Interviewer: What surface does the binder cover? The target is an Actinomycetes transcriptional activator, with this sequence: MLIELELIARNVLLSSAGPDLVTEVWACRMLAARTPGYRSRLVGALLRLERVTDSPAAALRLAEEAVANARQIDPVHDHHATDLLIWALHALQGRLFAVDRTAEGLAARQEIIARYHPGLHTAVRCRVTACYADREQPPVADWAATSTRS

The starting design is a 93-residue minibinder: MLEEVSEKVLKFLEKLKKKGLSIKEAVEKIKEFVKKLKGKTSAKIKIYVVNGTEDGEKYVYVFIVIREGDKQVIIVILITKNGIRIQPYKFRQ

The predicted pose of the binder on its target:
Amino acid sequence: MLIELELIARNVLLSSAGPDLVTEVWACRMLAARTPGYRSRLVGALLRLERVTDSPAAALRLAEEAVANARQIDPVHDHHATDLLIWALHALQGRLFAVDRTAEGLAARQEIIARYHPGLHTAVRCRVTACYADREQPPVADWAATSTRS
Amino acid sequence: MLEEVSEKVLKFLEKLKKKGLSIKEAVEKIKEFVKKLKGKTSAKIKIYVVNGTEDGEKYVYVFIVIREGDKQVIIVILITKNGIRIQPYKFRQ
């Protein structure tokens, strides 16, 4: 069963039509434990899914999963591992601010700052790392929680 | 033959999608249909059912793999409380 599900996941990811984001995330989850190269794709898929997820709690969990997986990427196998982690932490800080978990959001921000190095990321077109290159962090208010209750 | 079988499965799934069934009822009807179809065709058909929960909501993926010769169709079915989503994927050597 598990081996057949991994074969299905590989086939779905290789199809010419390509999967939607929900199915891409499922397939990458199925493969990542035994095939570490899929972990980088999983992080990207989770973050793309997070961006289109309307539920704040669901989006936060996707960002948390993306950070957890990004920490497990071997930089020897993917030289973008730090960029993916910074992208995931940026999403996580925003979702934490959005739900008024400000101290945790600031902790994620401090980790981004600690990991960002201009000399290592100078060729990166990552939107997130540009925010930290000039040392002006986005205000917490830009992500402050939007009350879902009136 | 493969095309005929895959079209029968897709036609059945589109009808099932309109019935507003619970997740459990939909999975059982898919299993019953595949079981009957296996007896009527030389194509090799396998079914896989994966249960999950996302944000406290249950879902089921059903995968129907149909093989004949060097051709394969995988039908991916996502079943939630909000409905049934169907995507076929076709492969050749």
């Amino acid at each position: 069963m598990l081996i057949e599900l991994e074969l299905i996941a590989r086939n779905v990811l290789l199809s010419s039509a390509g999967p939607d984001l929900v199915t891409e995330v499922w397939a990458c989850r199925m493969l990542a434990a035994r095939t570490p190269g899929y972990r980088s794709r999983l992080v990207g898929a989770l973050l793309r899914l997070e961006r289109v997820t309307d539920s704040p709690a669901a989006a936060l969990r996707l960002a948390e999963e993306a950070v957890a997986n990004a920490r497990q990427i071997d930089p020897v196998h993917d030289h973008h591992a730090t960029d993916l982690l910074i992208w995931a932490l940026h999403a996580l800080q925003g979702r934490l601010f959005a739900v008024d978990r400000t101290a945790e959001g600031l902790a994620a921000r401090q980790e981004i700052i600690a990991r960002y190095h201009p000399g290592l990321h100078t060729a990166v077109r990552c939107r997130v790392t540009a925010c930290y290159a000039d040392r002006e962090q986005p205000p917490v208010a830009d992500w402050a929680a939007t009350s879902t209750r009136s | 033959m493969l095309e005929e079988v895959s079209e029968k499965v897709l036609k059945f799934l589109e009808k099932l999608k309109k019935k507003g069934l619970s997740i459990k009822e939909a999975v059982e009807k898919i299993k019953e249909f595949v079981k009957k179809l296996k007896g009527k065709t030389s194509a090799k058909i396998k079914i896989y059912v994966v249960n999950g929960t996302e944000d406290g909501e249950k879902y089921v993926y059903v995968f129907i793999v149909i093989r004949e010769g060097d051709k394969q169709v995988i039908i991916v079915i996502l079943i939630t409380k909000n409905g049934i989503r169907i995507q076929p994927y076709k492969f050749r050597q």

Designer: Its strands lie across a largely helical patch, where the target's L5, I8 and W26 offer nonpolar surface and D20, R29 and R61 offer charges. Every structure and binding outcome here is computed, and none comes from measurement.

Interviewer: In the binder's second strand, Y61 hydrogen-bonds to target T23 and packs against W26. What does Y61->F do?

Designer: It is predicted to boost binding, and we keep it. F61 gives up the hydrogen bond but stays against W26, suggesting that the ring matters more than the hydroxyl, which is costly to take out of water.

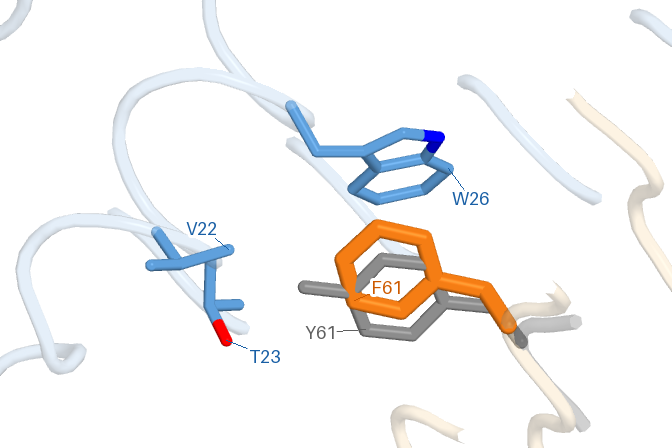
Y61->F near target V22, T23 and W26, with the old side chain gray, the new one orange and target residues blue. Each close-up shows one of several predicted models, with close polar atoms joined by dashes; the text goes by what most predictions agree on, which may be fewer bonds.

Interviewer: Binder loop residue F91 rests on target N11 and S15. What about F91->Q?

Designer: That is a predicted gain, and it carries forward too. Q91 still meets N11, while binder Y89 covers S15. An amide probably suits this polar edge better than a hydrophobic ring.

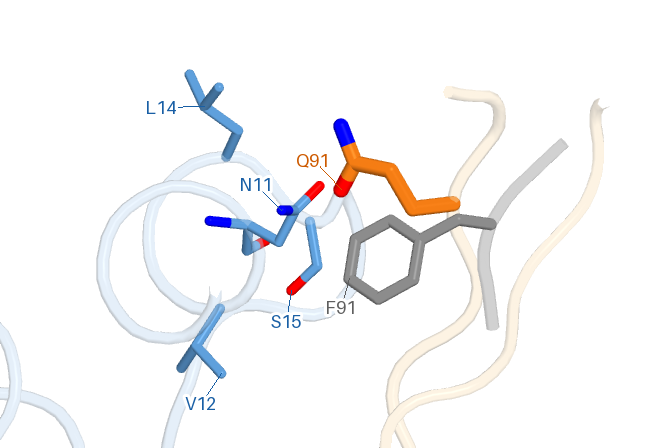
F91->Q beside target N11, V12, L14 and S15.

Interviewer: Suppose we pair Y59->I with Y89->N. Binder Y59, in the second strand, has no steady contact, while loop residue Y89 touches target V12, S15 and P19.

Designer: The candidate ranks better, so both replacements join the best design so far. I59 grazes target V22, N89 makes no lasting contact, and the pose shifts. Binder V50 reaches W26 and E54 reaches V22, while binder D55 trades its salt bridge with R61 for a hydrogen bond to the backbone of target D54. The new seating may explain the gain, but neither replacement can be credited alone.

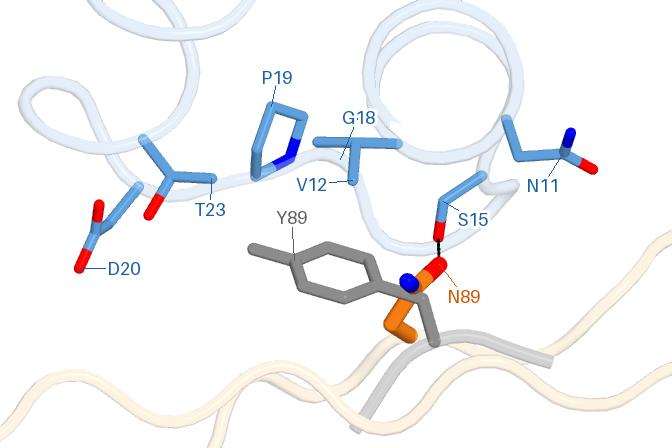
Y89->N with target V12, S15, P19 and nearby residues.

Interviewer: Binder Y48, in the first strand, now covers target M1, E4, L5 and I8 and hydrogen-bonds to E4. How does Y48->K fare?

Designer: It is expected to reduce affinity. K48 forms a salt bridge with E4 and still touches I8, but leaves M1 and L5. The charge pair apparently cannot replace a broad ring.

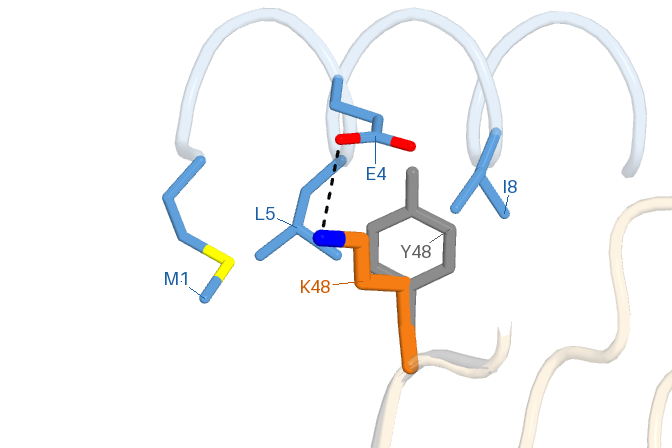
Y48->K against target M1, E4, L5 and I8.

Interviewer: In the third strand, binder L78 sits against target V22. And L78->F?

Designer: The predicted loss is large. F78 still touches V22, so the contacts don't explain it. Perhaps a rigid ring fits poorly where leucine sits.

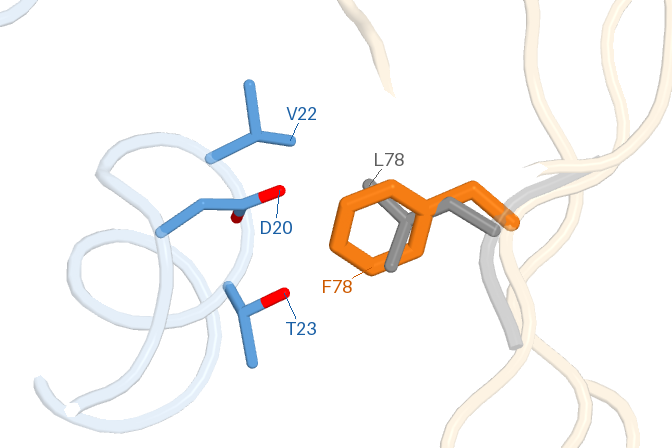
L78->F near target D20, V22 and T23.

Interviewer: Take Y48->I with D55->E. Binder Y48 spans the start of the target's first helix, and loop residue D55 hydrogen-bonds to the backbone of target D54 and S55, close to D54's like charge.

Designer: The calculation disfavors the pair. I48 retains only M1 and E4, and E55 lies against target T53 and A58. Binder E54 gains a salt bridge to R29, but V50 leaves W26 and V65 leaves I8. Lost nonpolar packing is a plausible cause, though the replacements cannot be separated.

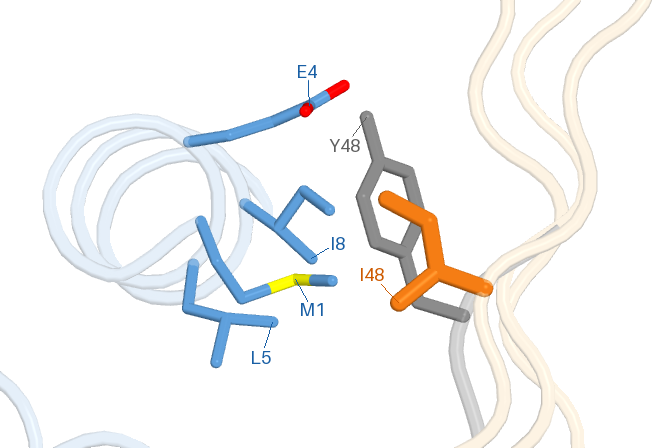
Y48->I beside target M1, E4, L5 and I8.

Interviewer: What if Y48->Q alone replaces that binder ring over target M1, E4, L5 and I8?

Designer: It ranks far worse. Q48 touches only target I3, and binder V50 again leaves W26. All the replacements here cover less of the helix, which suggests that tyrosine's breadth matters.

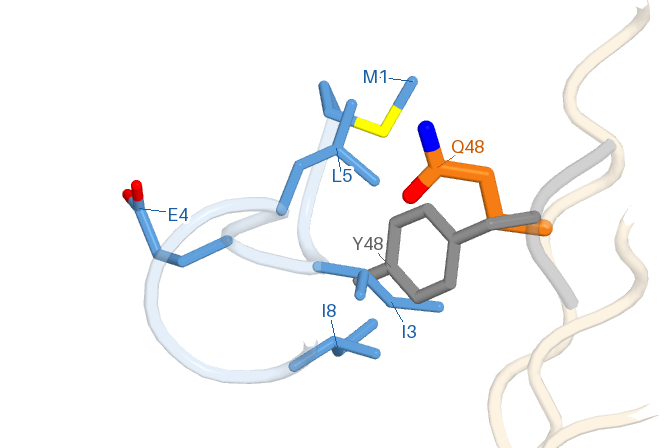
Y48->Q with target M1, I3, E4, L5 and I8.

Interviewer: In the second strand, binder F61 contacts target V22, T23 and W26, and F63 contacts I8 and W26. What follows from F61->D plus F63->L?

Designer: They are predicted to diminish binding sharply, and the model cannot place the binder reliably. Removing both rings and putting a charge by nonpolar surface probably undermines the center of the interface, though each replacement's share is unknown.

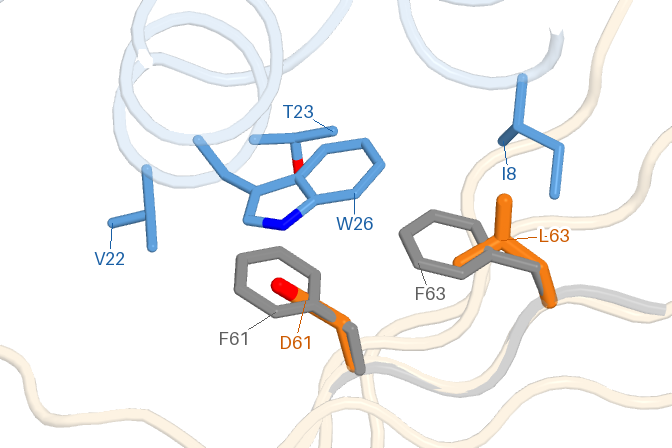
F61->D and F63->L, laid onto the earlier design's pose, with target I8, V22, T23 and W26.

Interviewer: Binder loop residue Q87 hydrogen-bonds to target D20, including its backbone. How about Q87->L?

Designer: Expected affinity falls steeply. L87 packs against target T23, but its side chain cannot hydrogen-bond, and binder D55 also loses hold of target D54. The D20 region seems to need a polar partner.

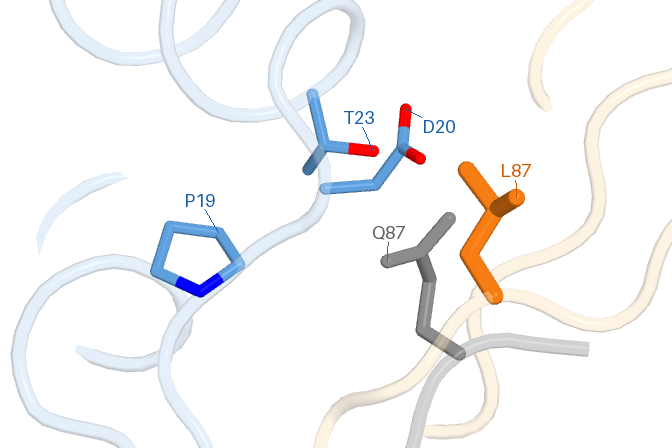
Q87->L near target P19, D20 and T23.

Interviewer: Consider I74->L with R92->K. Binder I74, in the third strand, lies on target I8 and N11, and loop residue R92 just brushes L14.

Designer: The ranking is about the same, so the best design so far stands. L74 keeps the same partners, and K92 touches target S16. Both replacements preserve their chemistry, which may be why they are tolerated together.

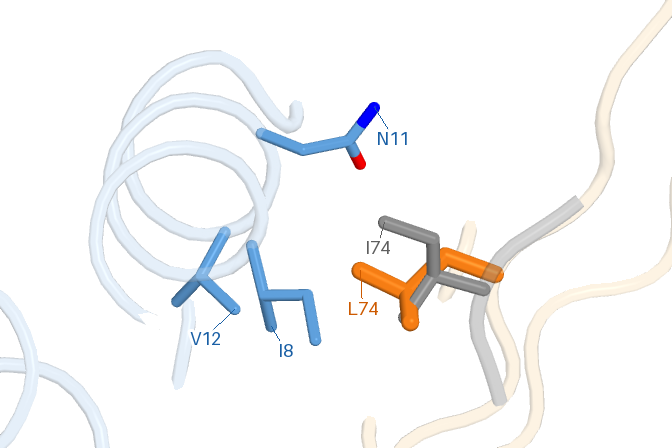
I74->L beside target I8, N11 and V12.

Interviewer: And F63->V with P88->R? Binder F63 bridges target I8 and W26, while loop residue P88 rests on A17.

Designer: That is a large predicted loss, with no trustworthy pose. Valine may be too short to bridge those residues, and losing proline may loosen the loop. Both candidates lacking F63 fare badly, but each carries another replacement.

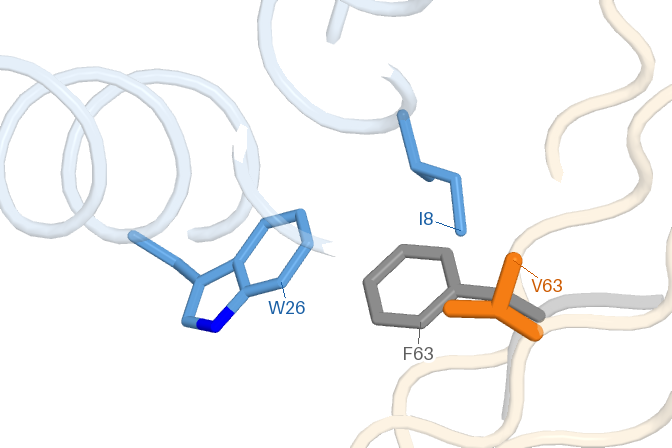
F63->V with target I8 and W26.

Interviewer: Binder I77, in the third strand, has no steady target contact. Does I77->V matter?

Designer: Predicted binding is essentially unchanged, and we retain isoleucine. V77 also stays off the target, so trimming it probably costs little, although binder Q87 loses a hydrogen bond to target D20.

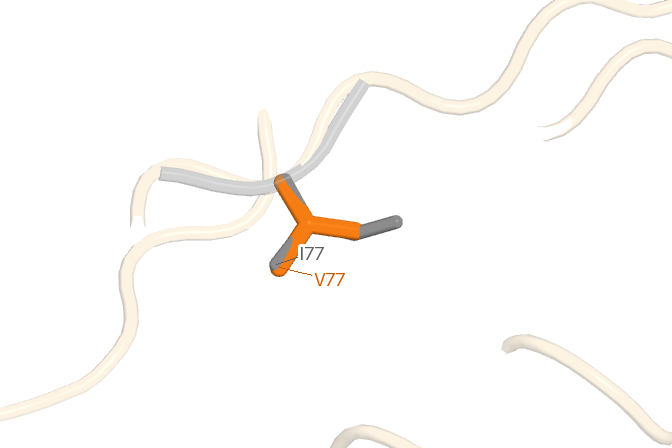
I77->V, with no target residue close enough to be drawn.

Interviewer: Back at binder L78, which leans on target V22, what does L78->H give?

Designer: The calculation strongly disfavors it. H78 keeps V22 and adds a hydrogen bond to T23, but contacts rearrange elsewhere, with binder Y48 leaving M1 and E54 leaving V22. Together with phenylalanine, this suggests that the site suits an aliphatic side chain better than a ring.

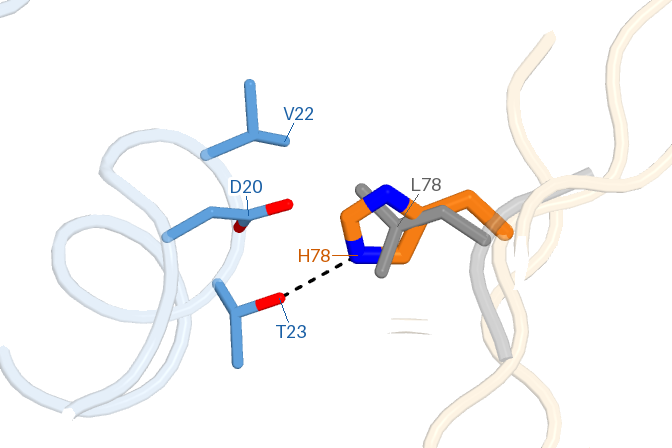
L78->H near target D20, V22 and T23.

Interviewer: Binder loop residue N89 has no regular partner on the target. What about N89->K?

Designer: It ranks about level, and asparagine stays. K89 finds no partner either, so the position probably faces solvent and accepts either polar side chain.

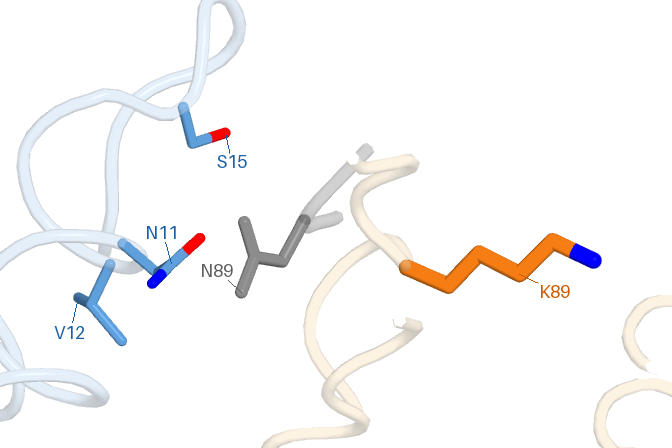
N89->K with target N11, V12 and S15.

Interviewer: In the third strand, binder V76 only grazes target V12 and T23. How does V76->E compare?

Designer: It ranks worse. E76 packs against V12, while binder Q87 and D55 lose hydrogen bonds to the backbone of target D20 and D54. A longer, charged side chain may sit badly beside nonpolar V12.

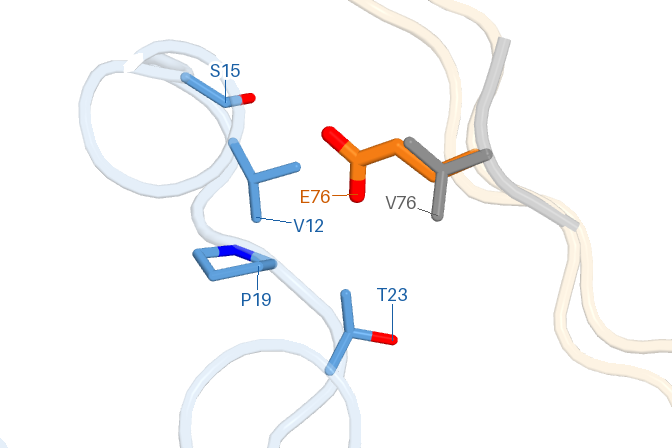
V76->E near target V12, S15, P19 and T23.

Interviewer: Binder R85, in the fourth strand, forms a salt bridge with target D20, and loop residue K90 skims S15 and S16. What do R85->K and K90->T do together?

Designer: They are expected to reduce affinity. T90 settles against S15, but K85 hardly reaches D20. The missing salt bridge is a likely cause, since lysine lacks arginine's reach, though neither replacement appears alone.

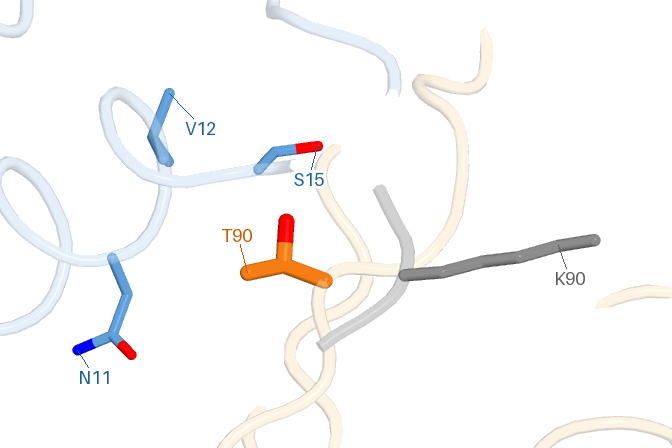
K90->T beside target N11, V12 and S15.

Interviewer: What about V76->K with R92->L? Binder V76 lightly touches target V12 and T23, and R92 lightly touches L14.

Designer: The result is a predicted loss. K76 hydrogen-bonds to target N11 and packs against V12, L92 has no steady contact, and binder L78 loses V22. As with glutamate, a long charged residue at 76 may disturb its neighbors, but L92 could contribute.

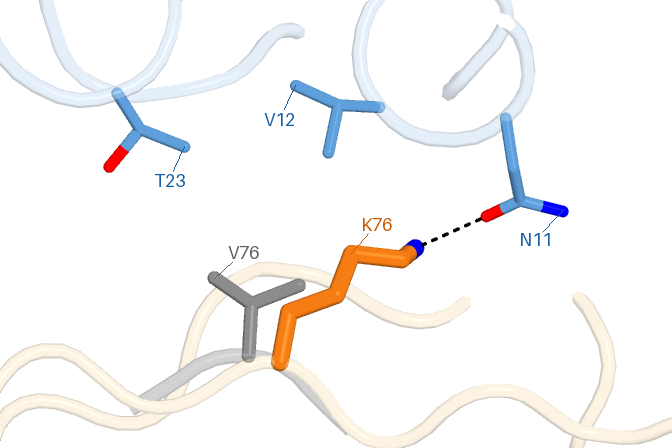
V76->K near target N11, V12 and T23.

Interviewer: Which design comes out best overall?

Designer: The one carrying Y59->I, Y61->F, Y89->N and F91->Q. It ranks far better than the start, and its predicted interface is confident. Its sequence is: MLEEVSEKVLKFLEKLKKKGLSIKEAVEKIKEFVKKLKGKTSAKIKIYVVNGTEDGEKIVFVFIVIREGDKQVIIVILITKNGIRIQPNKQRQ

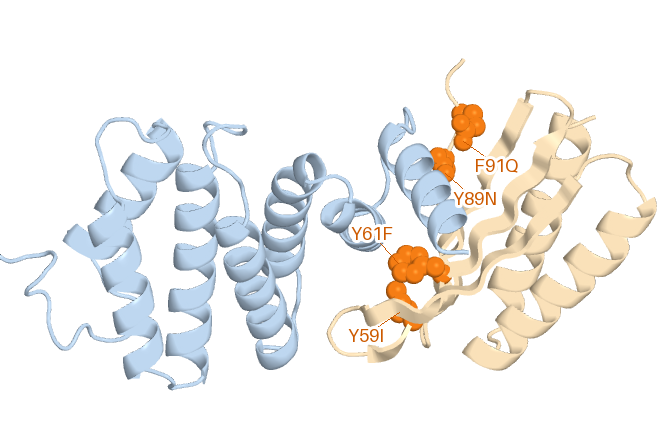
The final complex, with the target pale blue, the binder pale orange and side chains that differ from the start as orange spheres.

Interviewer: So what does this target want from a binder?

Designer: The predictions favor broad aromatic cover: binder Y48 over the target's first helix, and F61 and F63 against W26, with F63 seen changed only in paired replacements. Around these sit the binder's aliphatic V50, V65, I74 and L78, with leucine favored at 78, against target V22. Target D20 appears to want polar partners, supplied by binder Q87 and probably R85. At the binder's edge, glutamine is favored over phenylalanine at 91, and either asparagine or lysine serves at 89.

The predictions argue against shrinking the central rings, putting a ring at 78, placing a long charged residue at 76 or making 87 nonpolar. Avoid trading established packing for a new hydrogen bond or salt bridge, since the candidates that do so here rank worse.